# Changes to a nanobody against a Microbacterium DUF3168 protein

The target was a DUF3168 domain-containing protein from Microbacterium. Its site consisted of an acidic helix with exposed hydrophobic side chains, together with nearby helical and loop segments.

Target sequence: MVGYAELRARLENDLLAEIPAGTFQFVPVQKNIDRPSKPTLMLKLSSVSRHVAAQGVLMPTFVLTVISEKTDPGQADQHLDELLDILLAPIQRLRWVAFRGADKVSFQSKYTAYDIQLEALTAIKKAE

Starting nanobody (VHH), 116 residues: EVQLVESGGGLVQAGGSLRLFCAASGFLSSSNPGAWLRQAPGKRREWVALILSSGTAYYADSVKDRFTISRDNAKNTVSLQMNSLKPEDTAIYFCARYLRGRGALWGQGTQVTVSS

Modelled complex:
Amino acid sequence: MVGYAELRARLENDLLAEIPAGTFQFVPVQKNIDRPSKPTLMLKLSSVSRHVAAQGVLMPTFVLTVISEKTDPGQADQHLDELLDILLAPIQRLRWVAFRGADKVSFQSKYTAYDIQLEALTAIKKAE
Amino acid sequence: EVQLVESGGGLVQAGGSLRLFCAASGFLSSSNPGAWLRQAPGKRREWVALILSSGTAYYADSVKDRFTISRDNAKNTVSLQMNSLKPEDTAIYFCARYLRGRGALWGQGTQVTVSS
């Protein structure tokens, strides 16, 4: 049975293969961010739900948080919209997850971010 | 249909410079970030540089301070100035453009060969 840590690692690897390397940095969810020089990505398991049609199947929902390094709200807002466009391209190519929405949120009362909701669509393939 | 055409590749000695161009044939959305990637023989394709519609640019650590990505909105081009070239910069260089709702579009690639 594939665990949630393995599923998170797979999602991170699939995203990293498709996003512009060097544009983003991945940091642990619990780590504070202080004056980063580039956008930050965090990936966490947000929730787990039961599959509506398949008994015994669980549907994880992940949140990919992208944080703008810009502290001016107007600059951060525009910056995040373009970063979202870049991230949605690889997400749409992943056949095993679905984009469910994105919300702008505050991060550390200083930065603006998007929380991007990603749901696993079907039964998770065994690791090879 | 939008197509991307790279040009400017070739053979150059180490320490030399090249400028790559990426021209789009067709209409692009107002937000169209541009990027350059490269793939060396036997290696995974890697991102080199990205430029946002605002002009904000990002670089891979391996090319930072040697390469400069830029855009010309009037000509609808994205270019890559490559200075202080090293043999490890030898690769096929691909242009990419991000279009809202379409994902990334890719060019055919242009060969850059840096001889020692």

All structures and outcomes here were predicted by a model, and experiments might show something different. Residues are numbered sequentially along each chain, without an antibody numbering scheme.

At the start, binder P33, L50, L52 and Y98 lay against target E82 or I86. Binder S53 hydrogen-bonded to target E82, and binder R100 formed a salt bridge with target D85. Binder W47 covered the target's I19–A21 loop. Each candidate was made from the running best, initially this design.

## L52→N and Y58→T

Predicted affinity decreased sharply with L52→N and Y58→T in CDR2. Previously, the leucine had rested on target E82, while the tyrosine met target T23 and P39 and hydrogen-bonded to H79. The candidate could not be placed reliably, so a loss of packing surface was only a possible explanation.

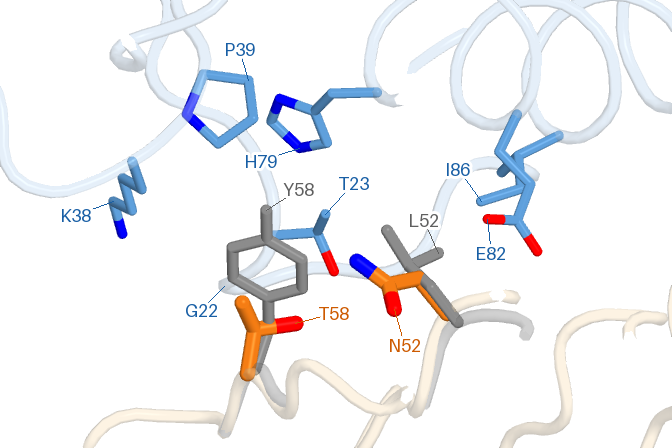
L52→N and Y58→T are overlaid on the earlier pose near target T23, H79 and E82, with old side chains gray, new ones orange and target residues blue. Here and below, any dashes link polar atoms that lie close in one sampled model; the text follows the consensus of the predictions, so the two can differ.

## P33→L and S53→Y

Combining P33→L in CDR1 with S53→Y in CDR2 sent computed binding far down. The proline had sat against target E82 and I86, and the serine had hydrogen-bonded to E82 through backbone and side chain. Larger residues may have crowded this spot, although no dependable pose emerged to show it.

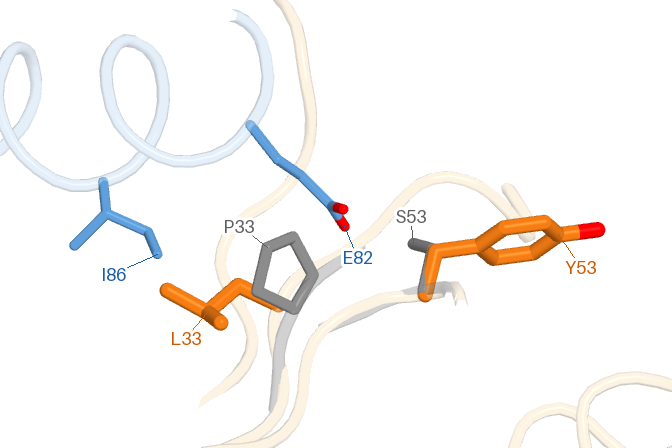
P33→L and S53→Y are superimposed on the earlier pose beside target E82 and I86.

## Y58→F and Y59→F

The candidate with Y58→F and Y59→F ranked lower. Binder F58 lay against target G22 and T23 but lacked the tyrosine's contact with P39 and hydrogen bond to H79. Binder position 59 only grazed the target loop in either form, making the missing hydroxyl at 58 the likelier cause.

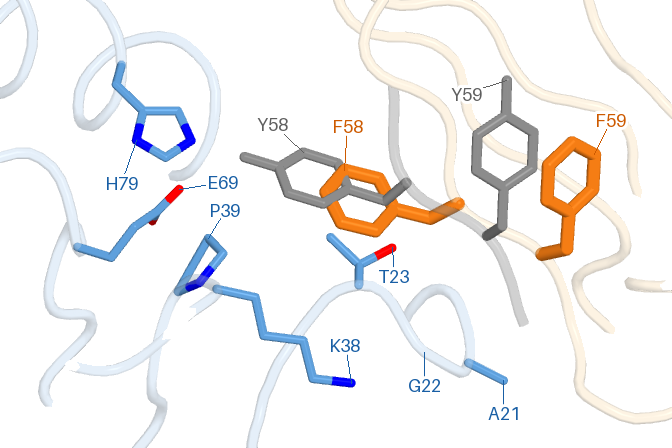
Y58→F and Y59→F appear with target G22, T23, P39 and H79.

## S29→D, S31→N, Y98→W and A104→D

Together, S29→D, S31→N, Y98→W and A104→D left predicted affinity about the same, and the starting design was retained. Binder D104 gained a salt bridge with target R93, and W98 leaned on target I86 as the tyrosine had. Binder positions 29 and 31 made little or no contact. The new bridge may have been worth little, or been offset by another change.

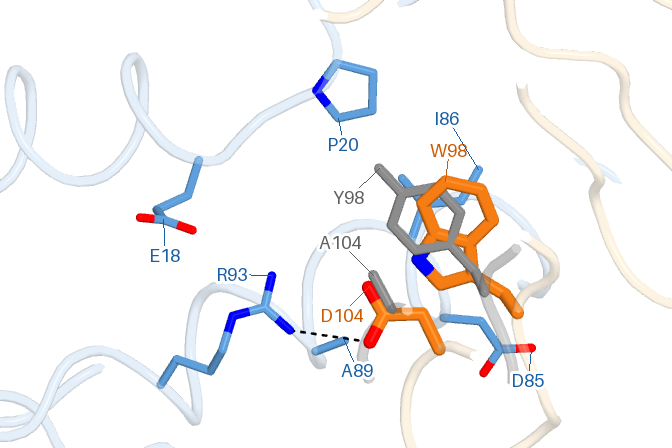
Y98→W and A104→D are shown near target I86, A89 and R93.

## S31→N and A104→L

Computed binding went up with S31→N and A104→L, and this candidate became the running best. Binder N31 only brushed target E82, and L104 had no lasting contact where the alanine had skimmed target A89. These contacts did not explain the gain.

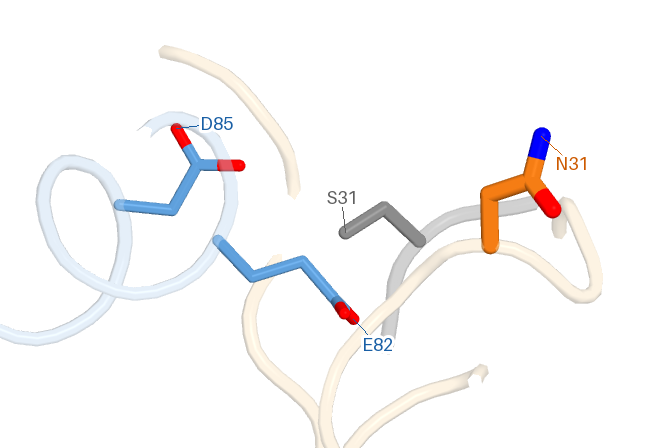
S31→N is drawn beside target E82 and D85.

## P33→L and Y98→H

With P33→L and Y98→H, the design ranked far below the running best. Both original residues had touched target I86, with the proline also meeting E82 and the tyrosine A89. No reliable pose was found. This second setback involving L33 cast suspicion on it, though it was never tried alone.

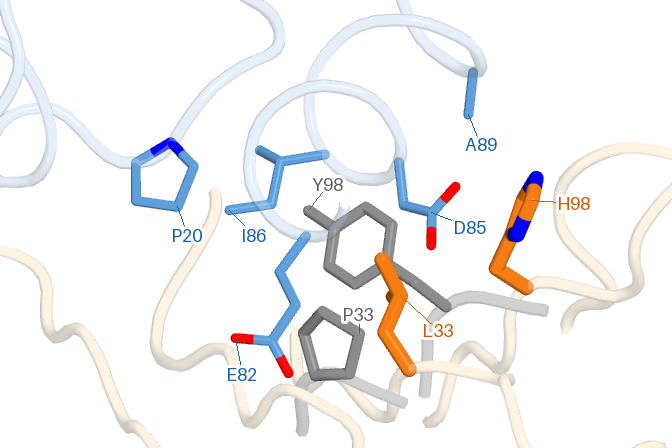
P33→L and Y98→H are laid onto the earlier pose near target E82, I86 and A89.

## S54→D, Y58→N, Y98→G and R100→L

Predicted affinity increased with S54→D, Y58→N, Y98→G and R100→L, and all four were carried forward. Binder D54 formed a salt bridge with target K70, where the serine had only grazed E82. Binder N58 kept just the contact with target T23, and G98 gave up the tyrosine's packing. Binder L100 offered target D85 a backbone hydrogen bond in place of the arginine's salt bridge.

The pose also shifted. Binder R44 paired with target E18, N31 reached target Q78 and P33 met target D85, while W47 lost a hydrogen bond to the backbone of target I19. Removing the ring at binder position 98 may have let the CDR3 backbone approach the helix, but no single change could be credited.

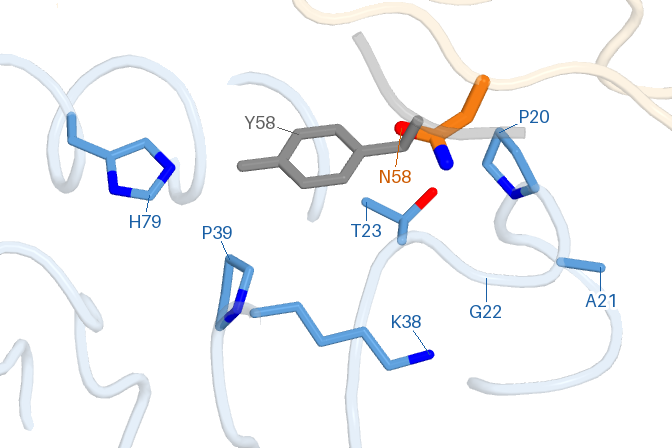
Y58→N is shown with target G22, T23, P39 and H79.

## L100→N and G103→Y

The CDR3 changes L100→N and G103→Y lowered computed binding. Both positions had hydrogen-bonded to target D85 through their backbones, and both now made only marginal contact. Backbone NH groups can cradle a carboxylate when a loop bends suitably, and replacing the flexible glycine may have disturbed that bend.

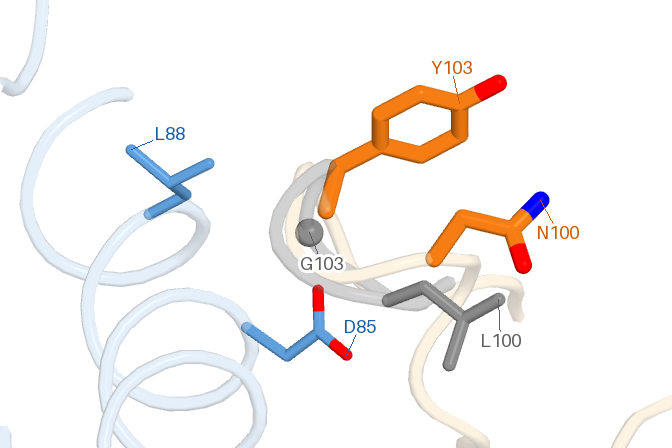
L100→N and G103→Y appear beside target D85 and L88.

## N32→R and N58→K

Introducing N32→R and N58→K decreased predicted affinity. Binder R32 gained a salt bridge with target D85, but the backbones of binder L99 and L100 lost their bonds to it. Binder K58 fitted less closely against target T23 than the asparagine had, and target Q78 lost a bond to binder S53 while gaining one to N31. The arginine may have competed with CDR3 for the same carboxylate.

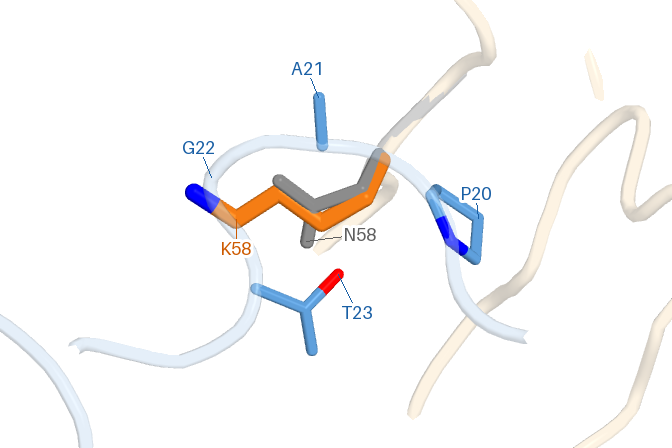
N58→K is drawn alongside target P20, A21, G22 and T23.

## N32→Y and G103→A

A large drop in computed binding followed N32→Y and G103→A. Binder position 32 remained peripheral. Binder A103 touched target L88 instead of bonding to D85, and binder G101 and R102 also lost their backbone bonds to that aspartate. Binder P33 lost its contact there too, although L100 gained one with target D81. Even a methyl group at 103 may have been enough to distort the loop.

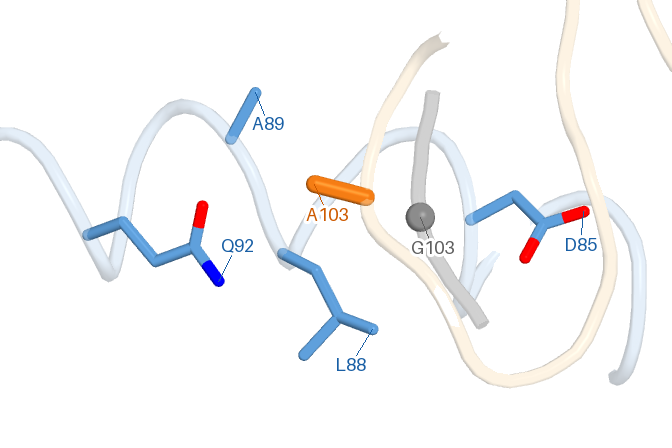
G103→A is shown among target D85, L88, A89 and Q92.

## L99→V and G101→L

The pairing of L99→V and G101→L ranked lower. Binder L101 preserved its backbone bond to target D85 and added packing against D81, but binder positions 99 and 100 lost their bonds to D85. The added surface apparently did not make up for those losses.

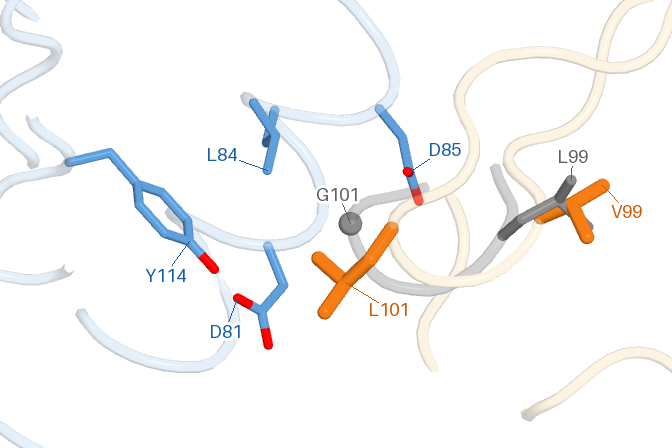
L99→V and G101→L appear with target D81, L84 and D85.

## N31→K and L104→Y

Predicted affinity fell steeply with N31→K and L104→Y. Binder K31 largely withdrew from target Q78, where the asparagine had rested. Binder Y104 kept the leucine's contact with target D85 and reached I86, while binder P33 lost contact with both. The larger ring may have displaced CDR1, though the lysine could also have been responsible.

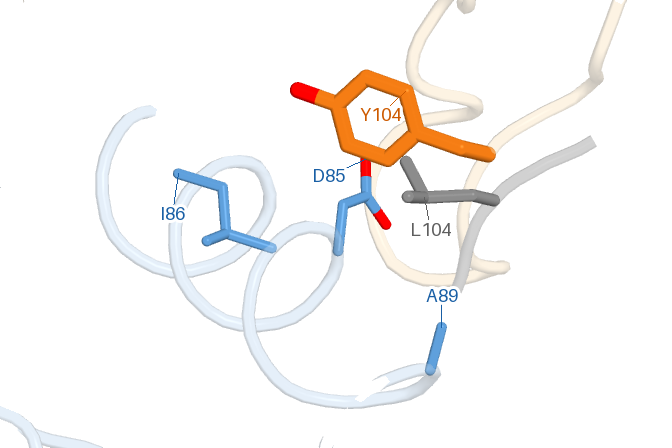
L104→Y is shown next to target D85, I86 and A89.

## N31→K, P33→E, L99→R and L100→Y

The candidate carrying N31→K, P33→E, L99→R and L100→Y ranked far lower. The replaced residues had engaged target Q78, E82, D85 and I86, and their successors yielded no trustworthy pose. A glutamate facing the acidic helix could have been repelled, but its effect could not be separated from the others.

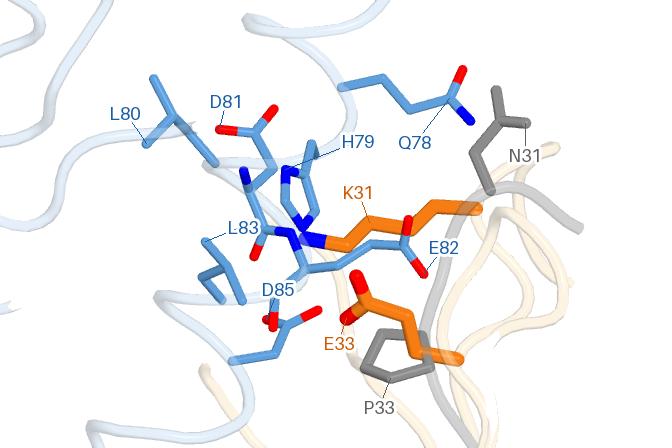
N31→K and P33→E are overlaid on the earlier pose near target Q78, E82 and D85.

## P33→S and L52→F

With P33→S and L52→F, computed binding went up, giving a new running best. Binder S33 traded the proline's packing for backbone and side-chain hydrogen bonds to target E82. Unlike proline, serine has both a backbone NH and a hydroxyl to donate. Binder F52 spread across target T23, H79, E82, L83 and I86, whereas the leucine had met only E82. Target Q78 gained a backbone bond from binder N31, losing that residue's packing and a bond to binder S53. Either change, or both, could have supplied the gain.

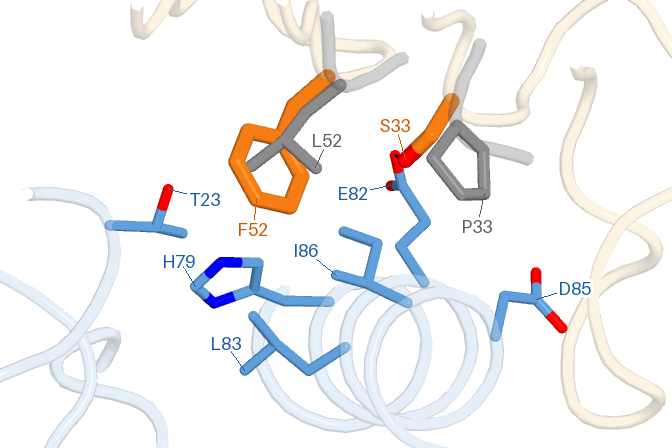
P33→S and L52→F are drawn with target T23, H79, E82, L83 and I86.

## S53→G and G98→S

Predicted affinity decreased after S53→G and G98→S. Binder S98 made closer contact than the glycine had, touching target E82 and hydrogen-bonding to D85. However, binder G53 kept only its backbone bond to target E82, and binder S33 lost its side-chain bond there as well. This suggested that the hydroxyls around E82 mattered more than the added contacts.

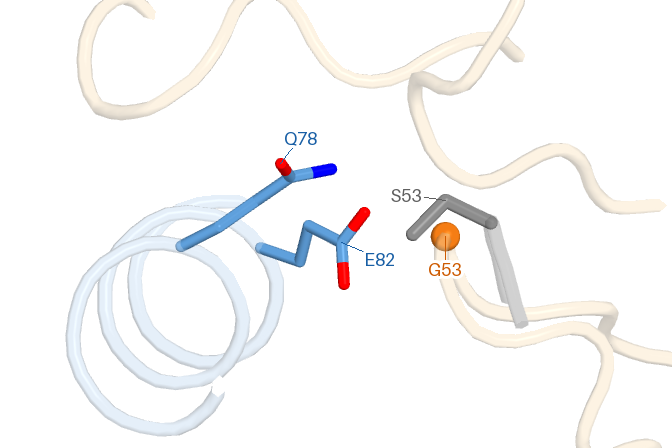
S53→G appears beside target Q78 and E82.

## The resulting design

The overall best was the candidate that added P33→S and L52→F to the retained S31→N, A104→L, S54→D, Y58→N, Y98→G and R100→L. It ranked far higher than the start.

Final sequence: EVQLVESGGGLVQAGGSLRLFCAASGFLSSNNSGAWLRQAPGKRREWVALIFSDGTANYADSVKDRFTISRDNAKNTVSLQMNSLKPEDTAIYFCARGLLGRGLLWGQGTQVTVSS

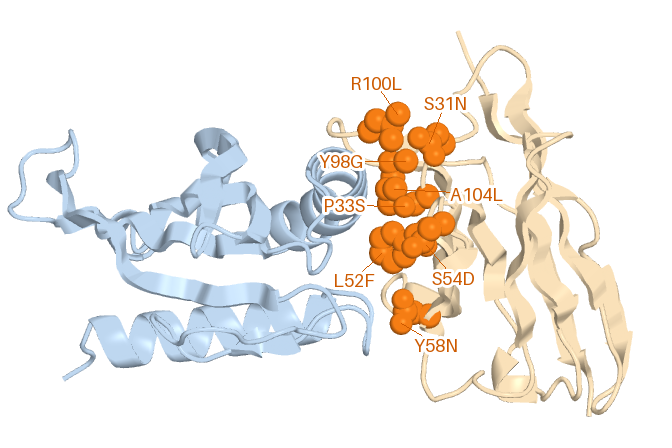
The whole final complex is shown with the target pale blue, the binder pale orange and side chains that differ from the start as orange spheres.

## What this target wanted from a binder

The predictions favored surrounding the target's acidic helix with neutral hydrogen-bond donors. Small serines at binder positions 33 and 53 held target E82, and binder N31 bonded to target Q78. The CDR3 backbone from L99 to G103 held target D85, apparently helped by glycines at 98, 101 and 103.

They also favored hydrophobic cover for target I86 from binder W47, L50 and an aromatic F52, with binder N58 against target G22 and T23. Charge pairs lay elsewhere, joining binder D54 to target K70 and binder R44 to target E18.

The predictions disfavored candidates with leucine or glutamate at binder position 33, lysine at 31, or a replacement for S53 or G103. New contacts did not pay off when backbone bonds to target D85 were lost. Because every candidate combined changes, these preferences for individual positions remained inferences.